Researcher: The target is a SAM domain-containing protein from Protostomia.

Target sequence: MHVAPAAARCAEPSQWSIEEVVQHISDTDTGLGAYLDLFRRHEIDGKAFLLLNSEMMMKYMGLKLGPVLKLCNIIEKLRARLK

Starting binder sequence: HNNSISDAEAIKILKEILKEAKKVMKKLLKLEAKYIGKFEAKLKELKLHVEALQAESKEALAKGEGLPQAAADNKETLGMVKERVAKFEEEAKQ

Predicted starting complex, target first:
Amino acid sequence: MHVAPAAARCAEPSQWSIEEVVQHISDTDTGLGAYLDLFRRHEIDGKAFLLLNSEMMMKYMGLKLGPVLKLCNIIEKLRARLK
Amino acid sequence: HNNSISDAEAIKILKEILKEAKKVMKKLLKLEAKYIGKFEAKLKELKLHVEALQAESKEALAKGEGLPQAAADNKETLGMVKERVAKFEEEAKQ
């Protein structure tokens, strides 16, 4: 497993690589560590991450509701940073 | 320490979560009737969350394994669902 330094992350979330998305999730909520490989397997980069909704995460990624709501909070905060 | 509760206590918690989820769904249906023609996507999403919590809690009760952890997780999730519904209600009044 390869871990990039947090300081290398692009300022624009829509331009994040898959690993930059994974690093952001890990940095924001350490309790979501069990789900990081799922984002790699589904190839969720920054553009895809910003488009996810709770239905997609539950139905197509197989996540339980609790983790989904935590991820929704992260995504909503990232969307709020965009104009 | 979340894992120290008995199975009997966990079952009680999961059943209470199901009771509370029914109350939240009733509230969502009243909000839907009040704001008919508005907020359809958000209300659909919130109902999906309540339904998922109910399904996960029923599954834990039926399986009978990992009850203390399921009760703790789903109690936290219930709190998040209630918070999202309350936020929606506050925003919809504006």

Modeller: Every structure and binding effect here is predicted by computation, not measured in a laboratory.

Researcher: Does the binder gain affinity with glutamine in place of Glu45 and leucine in place of Met80?

Modeller: No, predicted binding is about the same, so the starting design remains the parent. Position 45, on helix 2, grazes target Ser54 either way. On helix 3, Met80 lies against target Gly66, Leu69 and Lys70. Leucine, shorter but also hydrophobic, loses Gly66 and keeps the others, which seems sufficient.

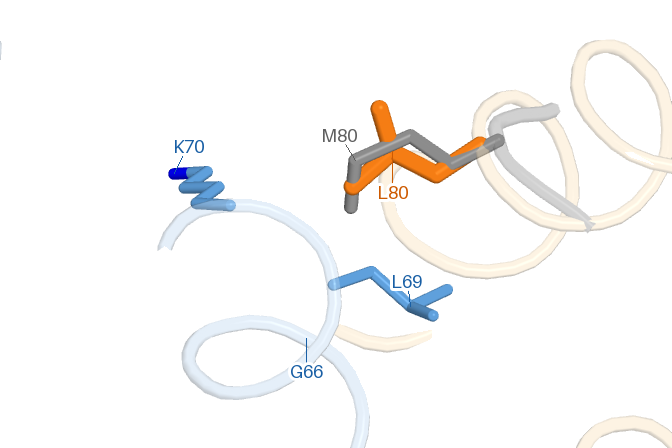
Leucine in place of Met80 beside Gly66, Leu69 and Lys70, with the old side chain gray, the new one orange and target residues blue. Dashes in these pictures mark polar contacts in a single prediction; only those that persist from model to model count as bonds in the text.

Researcher: What follows from tyrosine in place of Glu45 and arginine in place of Glu56?

Modeller: Decline, and a large predicted one. The parent's Glu56, on helix 2, rests against target Lys64 and Leu65 and hydrogen-bonds to the Leu65 backbone. Arginine cannot accept that bond and would bring positive charge near a lysine. This candidate has no reliable pose, however, and the bulky tyrosine may contribute.

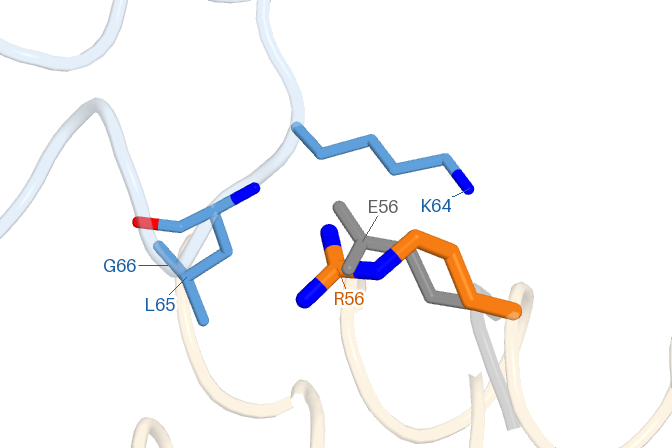
Arginine in place of Glu56, overlaid on the parent's pose, with target Lys64, Leu65 and Gly66.

Researcher: How does predicted affinity change with histidine in place of Leu53 and lysine in place of Glu56?

Modeller: It falls sharply. Leu53, on helix 2, only brushes target Leu65, while lysine at 56 again trades a hydrogen-bond acceptor for a positive charge. I suspect the lysine, but there is no trustworthy pose to inspect.

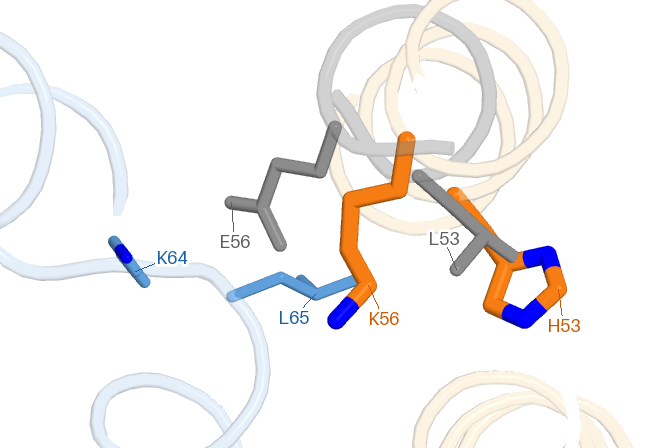
Lysine in place of Glu56 and histidine in place of Leu53, with target Lys64 and Leu65.

Researcher: With serine in place of Leu53 and leucine in place of Val81, would the binder hold on more firmly?

Modeller: No, less firmly, by prediction. Both original residues lightly touch target Leu65, and Val81, on helix 3, also grazes target Leu69. The new pose is uncertain. Shrinking one hydrophobic side chain and enlarging another might disturb how the binder's helices fit together.

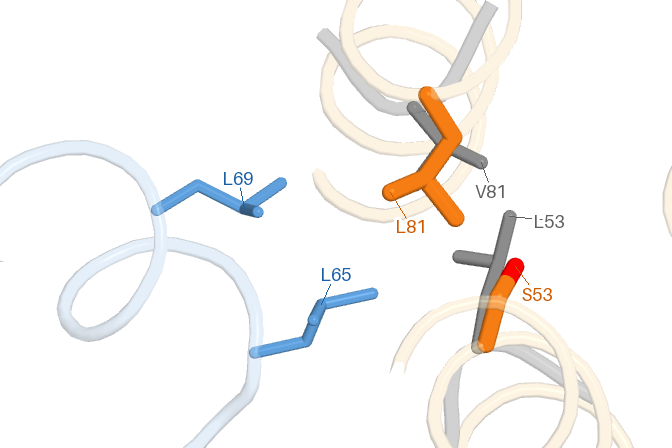
Leucine in place of Val81 and serine in place of Leu53, with target Leu65 and Leu69.

Researcher: Is binding better or worse with methionine in place of Leu48 and arginine in place of Glu56?

Modeller: Much worse, in the prediction. Leu48, on helix 2, sits against target Glu55 and Met58, and no dependable pose shows whether methionine does likewise. Since it stays hydrophobic, the charge reversal at 56 is the likelier cause.

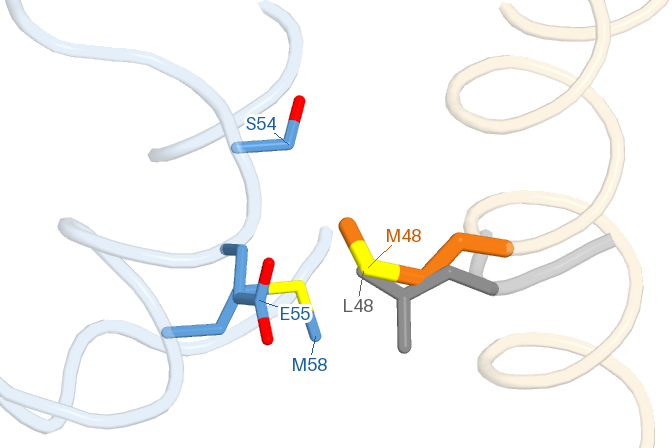
Methionine in place of Leu48, with target Ser54, Glu55 and Met58.

Researcher: How does a candidate with alanine in place of Lys19 and glutamate in place of Lys26 fare against the parent?

Modeller: It is predicted to fare far better, and becomes the parent. Both positions are on helix 1, without lasting target contact before or after, so contacts don't explain it. Removing positive charge might stabilize this lysine-rich helix or ease the approach to the target's lysines.

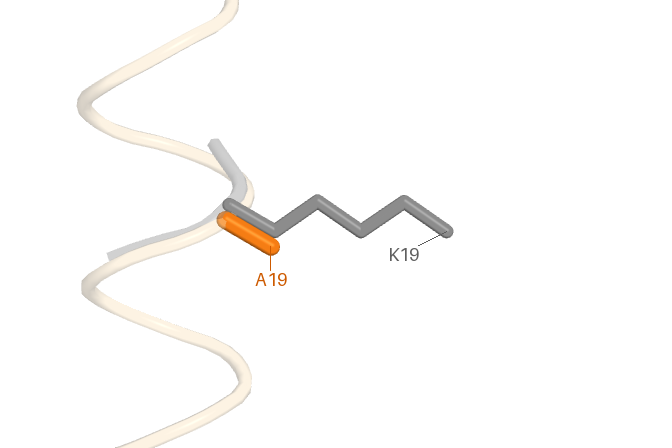
Alanine in place of Lys19, with no target residue near enough to draw.

Researcher: Do valine in place of Glu56 and serine in place of Arg84 enhance binding?

Modeller: No, they greatly reduce predicted binding and leave no credible pose. Arg84, on helix 3, lies along target Leu69, hydrogen-bonds to target Asn73 and forms a salt bridge with target Glu76. Serine lacks the reach and charge for that, and valine's side chain cannot make Glu56's hydrogen bond.

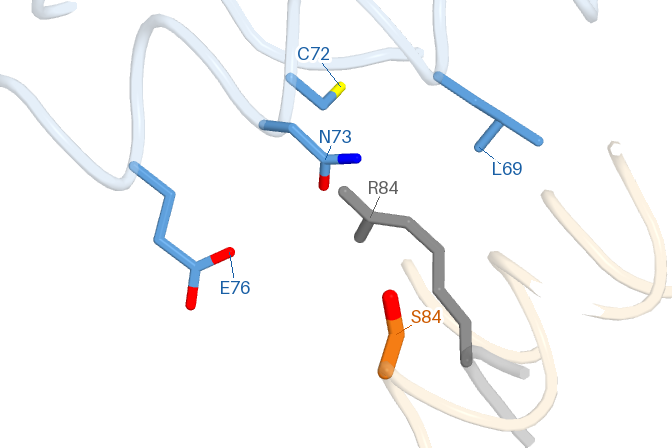
Serine in place of Arg84, with target Leu69, Cys72, Asn73 and Glu76.

Researcher: What is the verdict on arginine in place of the binder's Glu76 and lysine in place of Arg84?

Modeller: Decline, steep in the prediction. The binder's Glu76, on helix 3, forms a salt bridge with target Lys70, which arginine would be expected to repel. Lysine at 84 keeps the charge but lacks arginine's broad hydrogen-bonding group. With the pose unresolved, either could be responsible.

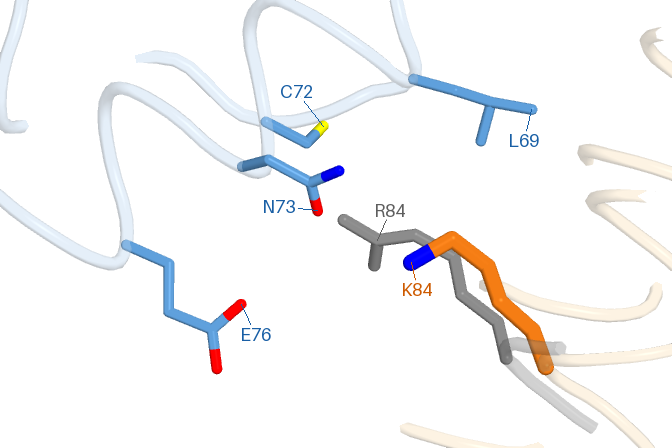
Lysine in place of Arg84, with target Leu69, Cys72, Asn73 and Glu76.

Researcher: What happens to predicted affinity with serine in place of Met80 and threonine in place of Arg84?

Modeller: It drops a long way. Serine merely grazes target Leu69, losing methionine's contact with target Gly66 and Lys70. Threonine makes no lasting contact, so arginine's hydrogen bond and salt bridge disappear. Both seem too short to span the gap.

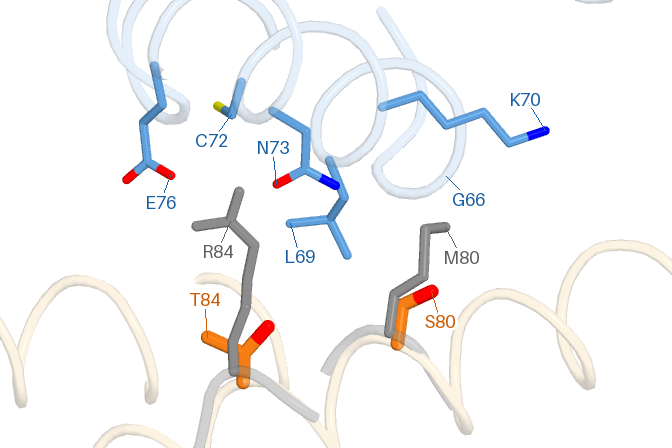
Serine in place of Met80 and threonine in place of Arg84, with target Gly66, Leu69, Lys70, Cys72, Asn73 and Glu76.

Researcher: Would arginine in place of Lys44 and asparagine in place of His49 give a firmer hold?

Modeller: No, a much weaker predicted hold. Both are on helix 2. Arginine gains a salt bridge to target Glu55, where lysine had no stable contact. Asparagine keeps histidine's hydrogen bond to target Ser54 and its contact with Leu65, but loses the packing against Ser54 and Leu69. The binder's Leu48 also leaves target Met58, and its Arg84 loses the bond to target Asn73. The histidine ring may help seat the whole interface.

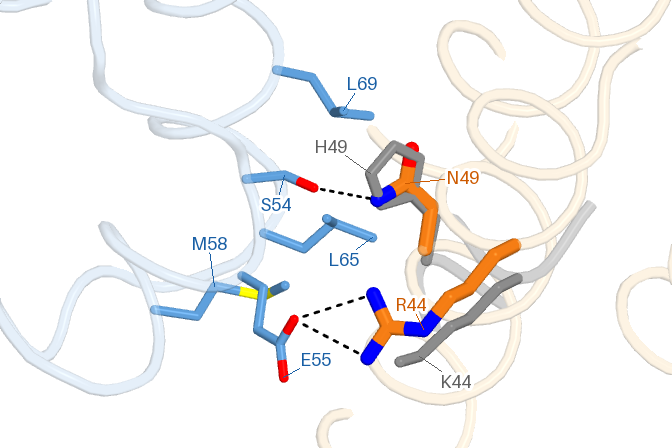
Asparagine in place of His49 and arginine in place of Lys44, with target Ser54, Glu55, Met58, Leu65 and Leu69.

Researcher: Better or worse with glycine in place of Glu56 and serine in place of Thr77?

Modeller: Predicted binding is far worse. Glycine loses Glu56's contacts and may loosen the helix. Thr77, on helix 3, touches target Leu65 and Gly66, whereas serine, a methyl group smaller, keeps only Leu65. The binder's Lys42 and Glu45 gain polar contacts with target Glu76 and Ser54 respectively, but its His49, Met80 and Arg84 each lose some packing, suggesting a shifted fit.

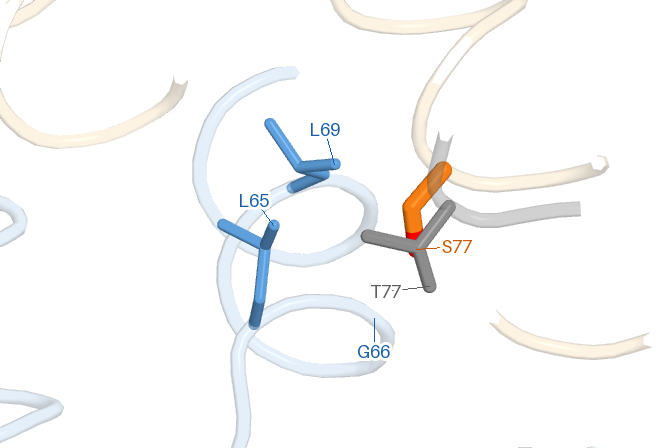
Serine in place of Thr77, with target Leu65, Gly66 and Leu69.

Researcher: How do isoleucine in place of Leu48 and phenylalanine in place of Val81 compare with the parent?

Modeller: They fare much worse in the prediction, with no settled pose. Isoleucine branches nearer the backbone and may fit target Glu55 and Met58 less well. Phenylalanine may crowd the space by target Leu65 and Leu69. Both candidates enlarging Val81 lose ground, though each carries another replacement.

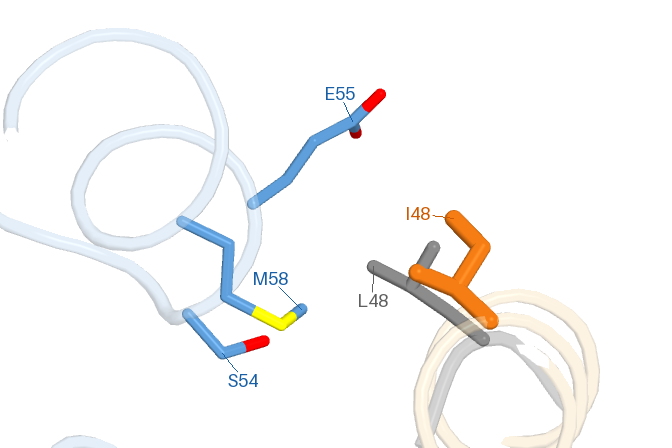
Isoleucine in place of Leu48, with target Ser54, Glu55 and Met58.

Researcher: Is binding enhanced by glutamate in place of Ala41 and arginine in place of Lys47?

Modeller: Yes, predicted binding improves, and this candidate becomes the parent. Neither helix 2 position holds a contact with the target, before or after. An effect on helix stability or overall charge is possible, but the contacts offer no explanation.

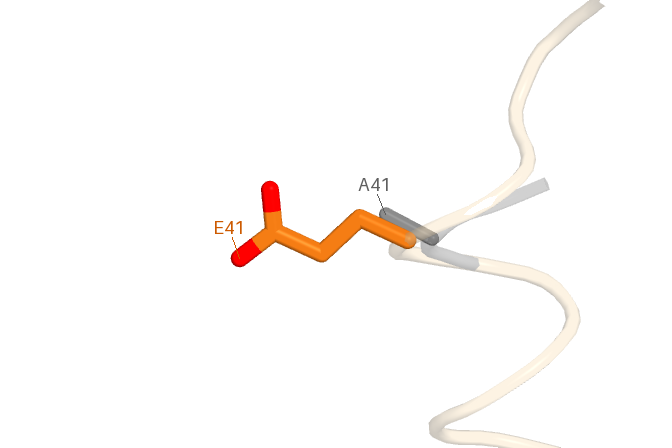
Glutamate in place of Ala41, with no target residue within drawing range.

Researcher: What comes of tryptophan in place of Leu53 and methionine in place of Glu56?

Modeller: Decline, predicted to be severe. Tryptophan, for all its size, still only skims target Leu65. Methionine touches Leu65 but loses target Lys64 and the backbone hydrogen bond, so hydrophobic contact appears a poor substitute. The binder's Thr77, Met80 and Arg84 also lose packing. Its Lys42 gains a salt bridge to target Glu76, but its Glu45 comes close to that same negative charge.

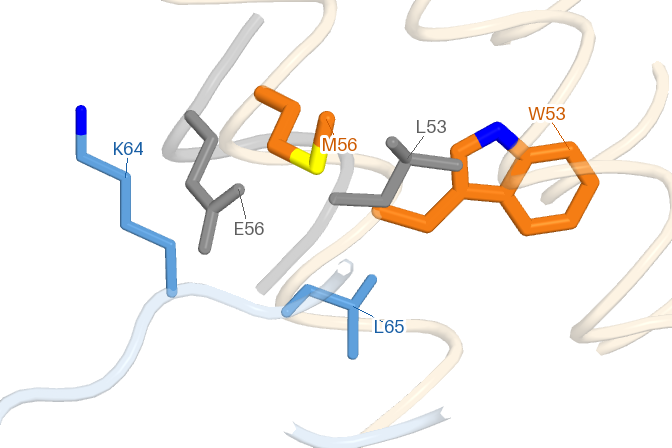
Methionine in place of Glu56 and tryptophan in place of Leu53, with target Lys64 and Leu65.

Researcher: Where does predicted affinity go with alanine in place of Glu56 and glutamine in place of the binder's Glu76?

Modeller: Steeply down. Neither new residue keeps a stable contact, so the bond to the target's Leu65 backbone and the salt bridge to its Lys70 both vanish. The binder's Thr77 and Met80 also slip off target Gly66. The two glutamates probably anchor this region, though their contributions cannot be separated.

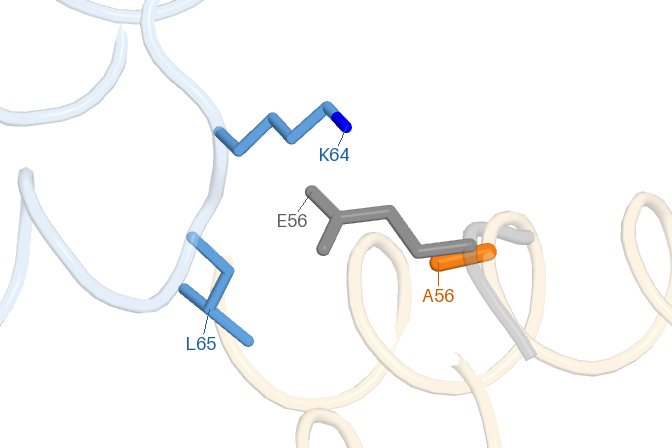
Alanine in place of Glu56, with target Lys64 and Leu65.

Researcher: Would the binder grip more firmly with alanine in place of Leu53 and lysine in place of Glu56?

Modeller: No, the predicted grip is far weaker, and the pose is unreliable. Alanine trims a side chain that hardly meets target Leu65. Lysine again removes the acceptor for Leu65's backbone, and every candidate lacking Glu56 does badly, whatever accompanies the change.

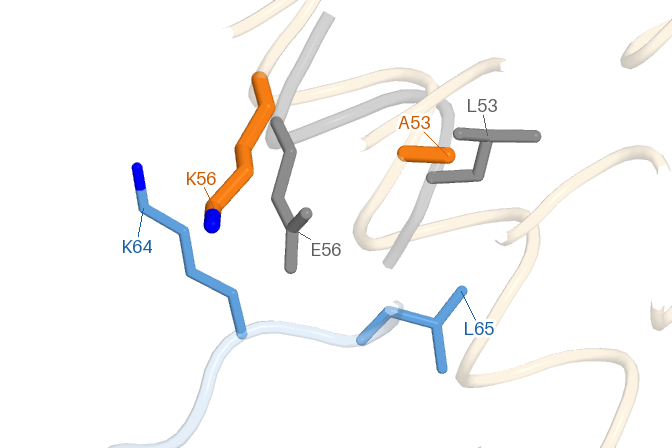
Lysine in place of Glu56 and alanine in place of Leu53, overlaid on the parent's pose, with target Lys64 and Leu65.

Researcher: Does it bind better or worse with lysine in place of Glu45 and valine in place of Thr77?

Modeller: Much worse, as modelled, with no convincing pose. Lysine reverses a charge at the rim, near target Ser54. Valine resembles threonine in shape but lacks its hydroxyl, beside target Leu65 and Gly66. The parent's contacts don't reveal which matters.

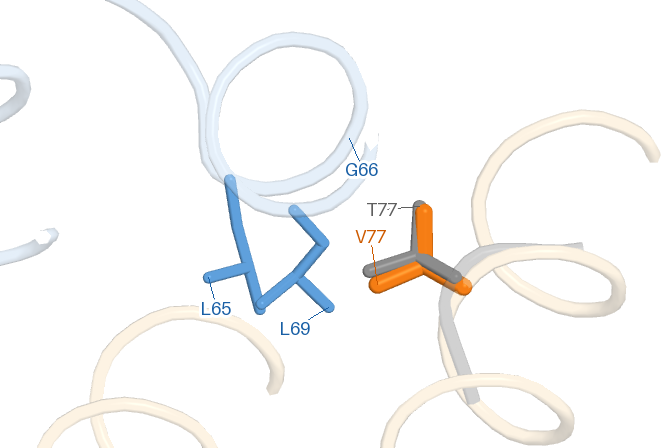
Valine in place of Thr77, with target Leu65, Gly66 and Leu69.

Researcher: Which design is best overall?

Modeller: The one carrying Ala19, Glu26, Glu41 and Arg47. It is predicted to bind far better than the start, through a confidently modelled interface with the same contacts.

Final binder sequence: HNNSISDAEAIKILKEILAEAKKVMEKLLKLEAKYIGKFEEKLKELRLHVEALQAESKEALAKGEGLPQAAADNKETLGMVKERVAKFEEEAKQ

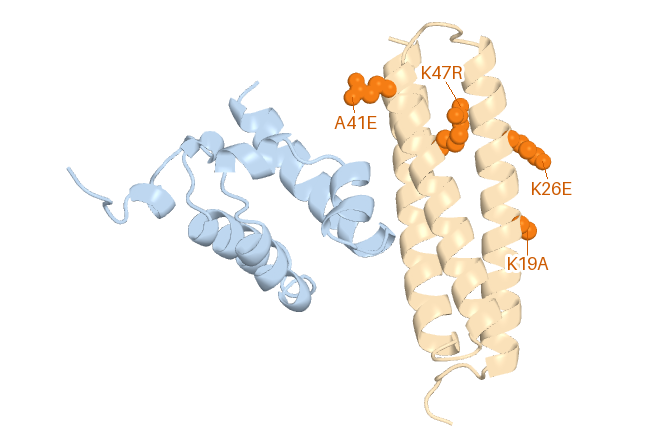
The final complex, with the target pale blue, the binder pale orange and side chains that differ from the start as orange spheres.

Researcher: What does this target want from a binder?

Modeller: The predictions favor covering the target's Met58, Leu65, Gly66 and Leu69 with the binder's Leu48, His49, small Ala52, Thr77 and a sizeable hydrophobic residue at 80, either methionine or leucine. His49 also hydrogen-bonds to target Ser54. Around that patch, they favor binder Glu56 for the target's Leu65 backbone, binder Glu76 for its Lys70, and binder Arg84 for its Asn73 and Glu76.

They disfavor replacing Glu56, removing the negative charge at binder position 76, shortening Arg84, putting a small polar residue at 80 or enlarging Val81, and new salt bridges at the rim do not make up for lost central contacts. All replacements come in pairs, so these preferences are inferences. The predicted gains come from leaving the interface intact and making the binder less positive at positions that don't touch the target.